User: The target is Helix-hairpin-helix DNA-binding motif class 1 domain-containing protein, from Pseudoalteromonas.

Target sequence: MLKQIWNIGFLVLLLTFNNAAQAQAVKNIETSTLQVNVNTAAVDELMKLPGIGKSKAQAIVDSREREGLFFNIQELARVKGIGTGLIDKIEAHVVLE

Starting minibinder: SPNYTEEELRAIERRVRERVSRFAERFYRRVKARAGEGLDADPVYREFFREAKAVLQSFSGEDEKRLAARALGEALQEILAYVAEVQRAQA

Predicted complex (target, then binder):
């Protein structure tokens, strides 16, 4: 296991390049491509949205169960703790379909 | 919000329920007809959402739309429960 880490071909494809830079690049890719469906996502998936912690994520789930599906992004404003500023922040990452 | 009489509220609820139920029943039959091929929740949800949005937009009043959104959510839960049942059977 350890003796295969020094293969130069694996270095180009794998983790020996720069661990901090690789971790940040993976995190940036995950954030930039993040798409969360607010009508189907569980609490832990909703929590991936910036500014959405456990309390707001649970409030989204509660709202869609009590008040029905979200048919446009602005309806998230009906959710406790979610205002227009937060909606603007997450809009690029929210899908309804 | 408008003040509705009890009769007006019942009429609104009946109209919403009838239209949503007809849509939901037709949609459910289409899903069931495809069950032999196997079902996936994502395509079923996307189809449902597009058609449900059209049903919602066919109502002009905000109270009708709220009632419809709730009824459509309930119908979706039933349909996705069926999809999960079929997926379990095909596993």

All structures and binding effects here are inferred by computation rather than measured.

In the first round, does L72Y with G73K undermine what the starting binder already does well?

Model: Yes, the pair is predicted to undermine it severely. The binder's Leu72 and Gly73, in helix 3, only graze target Phe71 and Leu69, respectively, and the variant has no reliable bound pose. Added bulk may crowd the interface, but neither substitution can be blamed alone. The starting design remains the baseline.

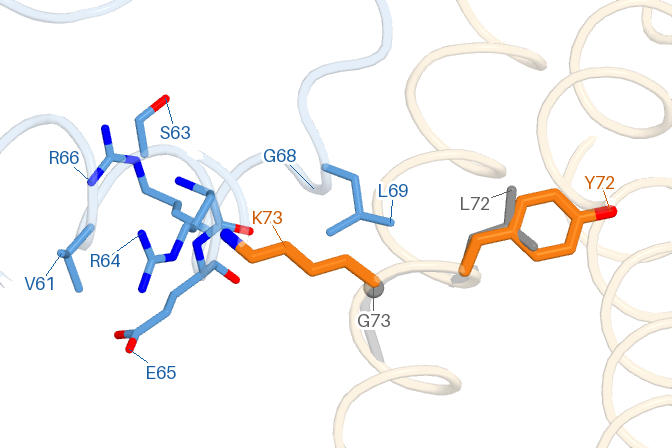
L72Y and G73K are overlaid on the earlier pose, with old side chains gray, new ones orange, and target residues including Arg64, Glu65 and Leu69 blue. In every panel, a dashed line is a polar contact in that particular model; a bond that most other predictions lack is treated as absent in the text.

User: With K53Q, does the binder become less sticky toward the target?

Model: No, it is predicted to be about equally sticky. Lys53 in binder helix 2 rests against target Phe71, and glutamine does the same, suggesting that this contact needs the side chain's carbon stem more than its charge. The baseline keeps lysine.

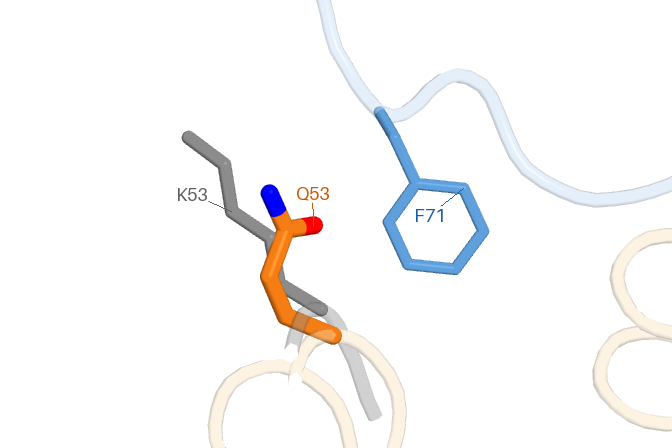
K53Q is shown with target Phe71.

User: Does A69V leave binding intact?

Model: No, it greatly impairs predicted binding. Ala69 in binder helix 3 sits against target Phe71, and with valine the binder cannot be placed confidently. There may be room for a methyl group but not a branched side chain. Alanine stays.

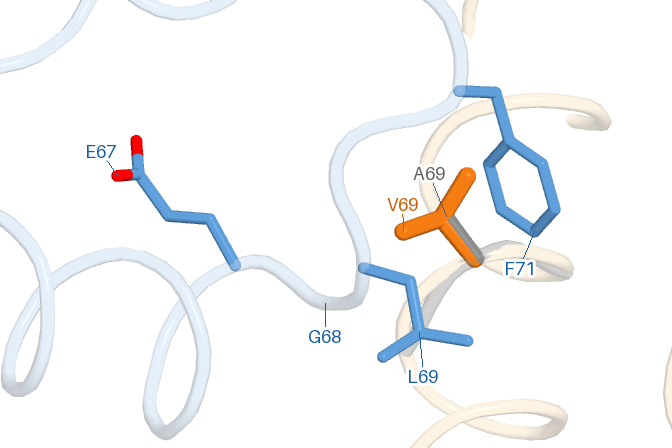
A69V is overlaid on the earlier pose beside target Glu67, Gly68, Leu69 and Phe71.

User: Explain briefly how F49Y with F59Y changes binding.

Model: The pair boosts predicted binding and joins the baseline. In binder helix 2, Tyr49 meets target Phe71, Leu96 and Glu97, just as Phe49 does. Binder position 59 lies in a loop and makes no lasting target contact with either ring. These contacts do not explain the gain, and neither substitution can take sole credit.

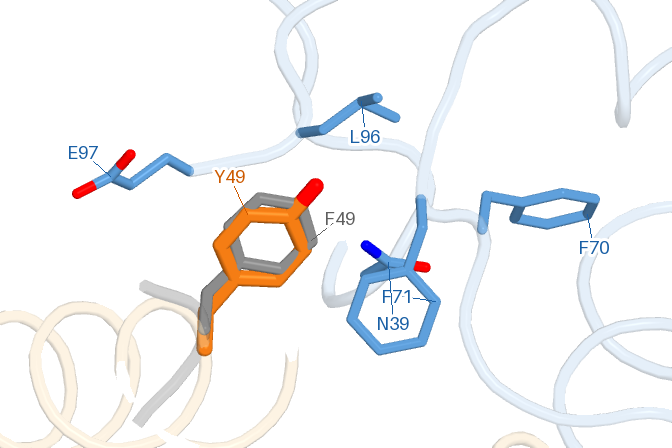
F49Y is shown with target Asn39, Phe70, Phe71, Leu96 and Glu97.

User: A69L: keep or toss, binding-wise?

Model: Toss; predicted binding worsens sharply. In the baseline, the binder's Ala69 touches target Phe71 and shares a backbone-to-backbone hydrogen bond with target Leu69. Leucine yields no dependable pose. As with valine, a larger side chain probably keeps the two backbones from approaching so closely.

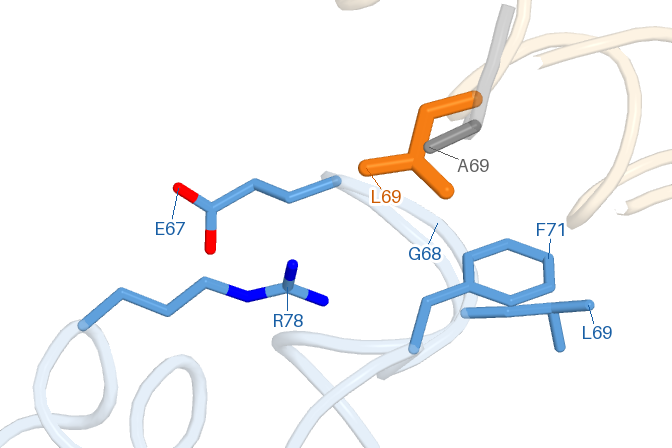
A69L is shown with target Glu67, Gly68, Leu69, Phe71 and Arg78.

User: Does Q77T undermine what the baseline does well?

Model: Yes, it undermines predicted binding, so glutamine stays. Gln77 in binder helix 3 just brushes target Glu65, whereas threonine has no persistent contact. Threonine's shorter reach or poorer fit to a helix could be responsible, since so faint a contact explains little.

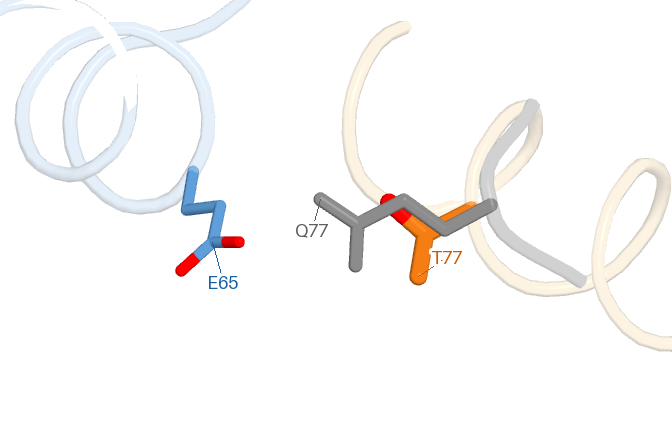
Q77T is shown with target Glu65.

User: Does the R70F variant become less sticky toward the target?

Model: Yes, it is predicted to be far less sticky. Arg70 in binder helix 3 lies against target Arg66 and hydrogen-bonds to its backbone. Phenylalanine still touches that residue, but its ring cannot supply the bond, and the binder shifts position. A flexible side chain with a polar tip seems better suited here, and arginine is retained.

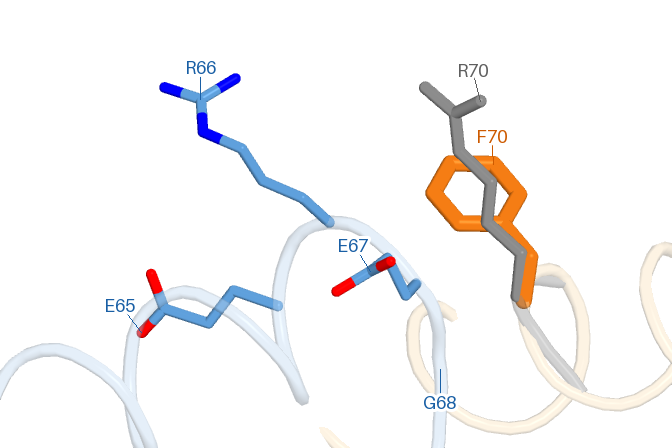
R70F is shown with target Glu65, Arg66, Glu67 and Gly68.

User: Does Y49F together with A52I leave binding intact?

Model: No, modelled binding is badly impaired, and the baseline stands. The binder's Tyr49 and Ala52, both in helix 2, touch target Phe71, with Tyr49 also reaching target Leu96 and Glu97. The variant has no convincing placement. Isoleucine may be too bulky beside Phe71, although this round does not separate the two substitutions.

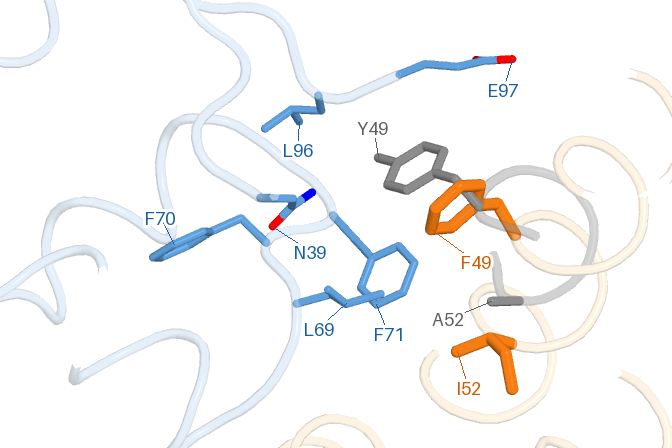
Y49F and A52I are overlaid on the earlier pose near target Phe71, Leu96 and Glu97.

User: How does Y45L change binding?

Model: It erodes predicted binding heavily. Tyr45 in binder helix 2 nestles among target Asn37, Asn39, Thr40, Leu96 and Glu97, hydrogen-bonding to Asn39 and the backbone of Leu96. Leucine has neither the broad ring nor the hydroxyl, which may be why no trustworthy pose emerges. Tyrosine stays.

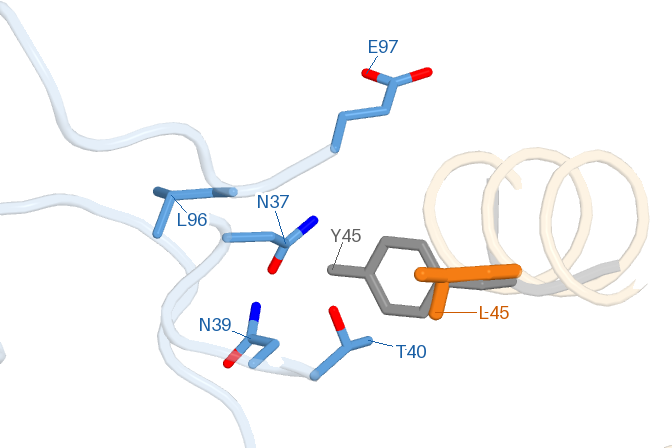
Y45L is overlaid on the earlier pose among target Asn37, Asn39, Thr40, Leu96 and Glu97.

User: L56Y: keep or toss?

Model: Keep; predicted binding improves. Leu56 in binder helix 2 leans on target Phe71. Tyrosine preserves that contact and adds a hydrogen bond to target Glu75, while the binder's Leu72 now settles against Phe71 too. A ring tipped with a hydroxyl appears to suit this spot, where an aromatic residue lies near an acidic one. Tyr56 enters the baseline.

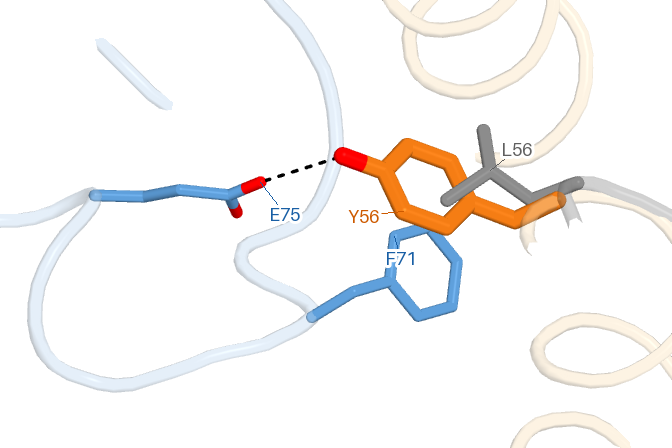
L56Y is shown with target Phe71 and Glu75.

User: Does R46E with L76A undermine the baseline?

Model: Yes, predicted binding falls steeply, and neither is carried forward. Arg46 in binder helix 2 contacts target Glu97, and Leu76 in binder helix 3 contacts target Leu69. The variant cannot be positioned reliably. Glutamate could repel Glu97, and alanine could give up hydrophobic contact, but their separate effects are unknown.

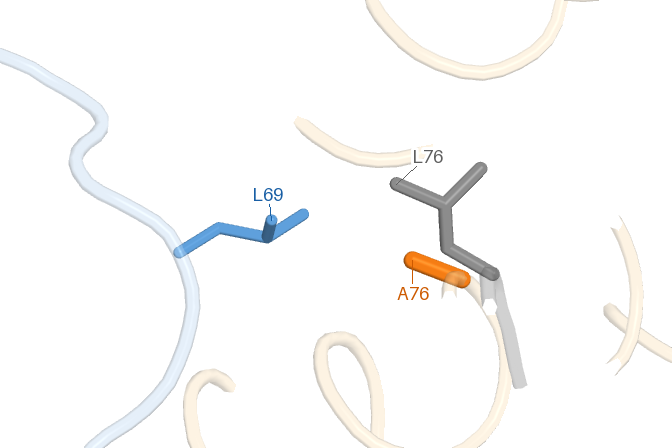
L76A is overlaid on the earlier pose beside target Leu69.

User: With L72Y alone, does the binder become less sticky?

Model: No, its expected stickiness is about the same. Leucine and tyrosine both lie against target Phe71, and elsewhere the binder's Arg66 gains a hydrogen bond to the backbone of target Glu67, without evident benefit. Leu72 stays. This tolerance casts suspicion on G73K in the first round, though the baseline has changed since then.

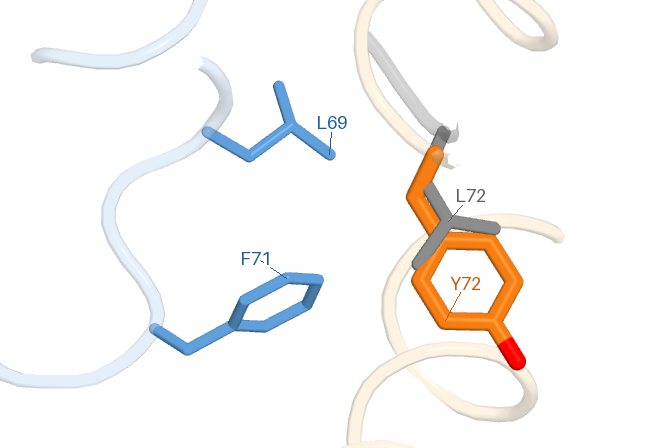
L72Y is shown with target Leu69 and Phe71.

User: Does Y49F on its own leave binding intact?

Model: Yes, and it improves predicted binding, so Phe49 returns to the baseline. The binder's Tyr49 by now hydrogen-bonds to the backbone of target Phe70. Phenylalanine gives that up but still meets target Phe71, Leu96 and Glu97. Perhaps the bond does not repay the cost of taking the hydroxyl out of water. The result also points toward F59Y in the earlier paired gain and A52I in the paired loss, although both rounds predate Tyr56.

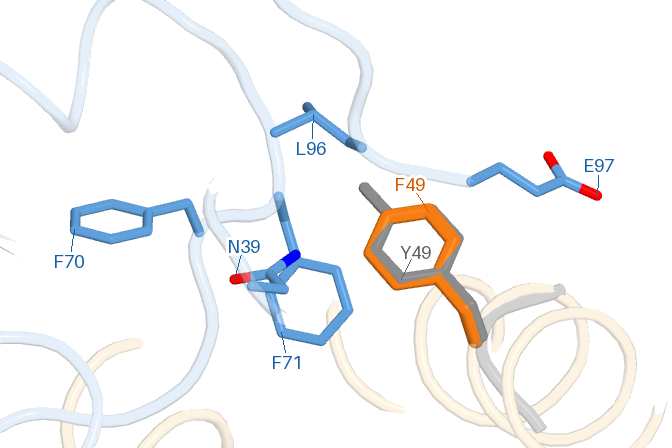
Y49F is shown with target Asn39, Phe70, Phe71, Leu96 and Glu97.

User: Explain briefly how G73Y changes binding.

Model: It boosts predicted binding and becomes part of the baseline. Gly73 in binder helix 3 hardly reaches target Leu69, whereas tyrosine spreads across target Arg64, Glu65, Gly68 and Leu69. The binder's Ala69 also gains contact with target Gly68, while its Leu76 loses touch with target Leu69. The broader surface covered by the ring probably outweighs that loss.

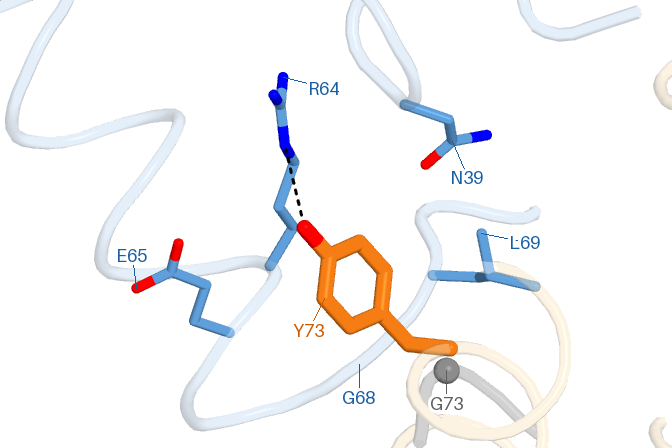
G73Y is shown with target Asn39, Arg64, Glu65, Gly68 and Leu69.

User: R66V: keep or toss, binding-wise?

Model: Toss; computed binding is much worse. Arg66 in binder helix 3 rests on target Glu67, hydrogen-bonds to its backbone and forms a salt bridge with target Glu75, though it also sits near the positive target Arg78. Valine gives no credible pose. Losing the arginine's reach and polar contacts likely costs more than relieving any repulsion gains.

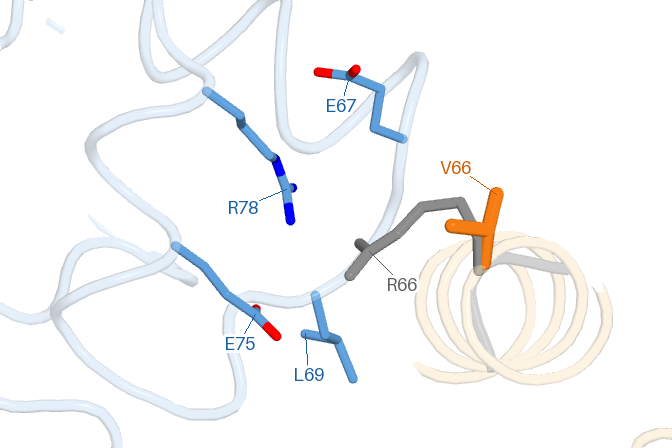
R66V is overlaid on the earlier pose near target Glu67, Leu69, Glu75 and Arg78.

User: Does Y45S undermine what the baseline does well?

Model: Yes, it is predicted to undermine it greatly, so tyrosine stays. Serine holds no stable target contact, losing Tyr45's packing and its hydrogen bonds to target Asn39 and Leu96. The binder moves, and its Ala69 leaves target Phe71. Together with Y45L, this suggests that neither a short polar side chain nor an aliphatic one can stand in for tyrosine.

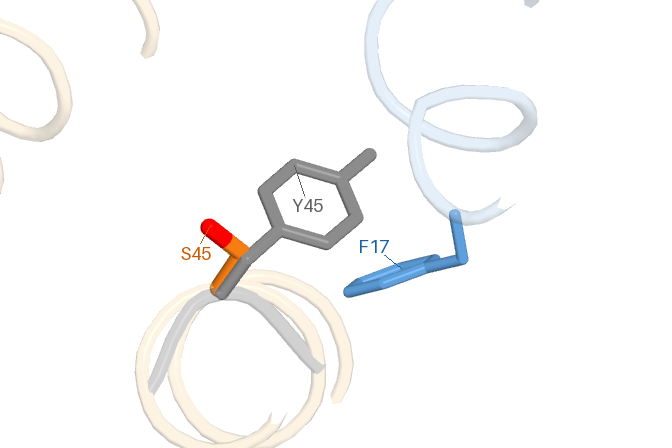
Y45S is shown with the old binder overlaid on the new pose, beside target Phe17.

User: With R70M, does the binder become less sticky?

Model: Yes, far less sticky in the prediction. The binder's Arg70 now lies along target Arg66 and Glu67, and methionine leaves the bound pose uncertain. Since phenylalanine also fares poorly, the charged, hydrogen-bonding tip probably matters on this polar surface, and length and flexibility alone seem insufficient. Arginine stays.

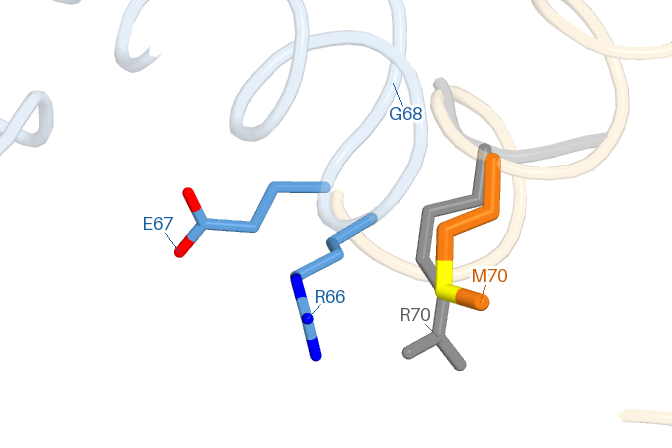
R70M is overlaid on the earlier pose beside target Arg66, Glu67 and Gly68.

User: Which design comes out best overall?

Model: The one carrying L56Y, F59Y and G73Y. It is predicted to bind far better than the start, with a confidently modelled interface.

Its sequence: SPNYTEEELRAIERRVRERVSRFAERFYRRVKARAGEGLDADPVYREFFREAKAVYQSYSGEDEKRLAARALYEALQEILAYVAEVQRAQA

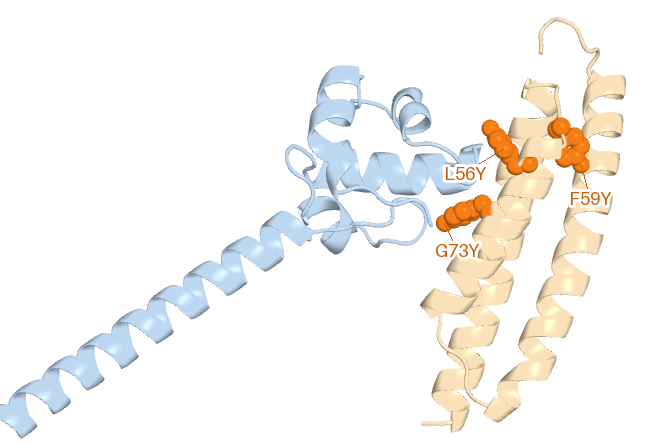
The whole final complex shows the target in pale blue and the binder in pale orange, with side chains that differ from the start as orange spheres.

User: What does this target want from a binder?

Model: The predictions favor two helices that surround target Phe71, using binder Phe49, Ala52, Lys53, Tyr56, Ala69 and Leu72. Within that group, they favor alanine at 69 and probably at 52, tyrosine at 56 to reach target Glu75, and phenylalanine at 49 once Tyr56 is present. Glutamine at 53 and tyrosine at 72 are tolerated.

Around that core, they favor binder Tyr45 for packing and hydrogen bonds at target Asn39 and Leu96, and binder Tyr73 to cover target Arg64, Glu65, Gly68 and Leu69. Arginines at binder positions 66 and 70 suit the polar surface around target Glu67, with the former also pairing with target Glu75. The binder's Tyr59 is retained, but no contact explains its role.

The predictions argue against enlarging binder Ala69, replacing its Tyr45 with smaller residues, making positions 66 or 70 hydrophobic, or putting threonine at 77. G73K, A52I, R46E and L76A also call for caution, though each appears only alongside another substitution.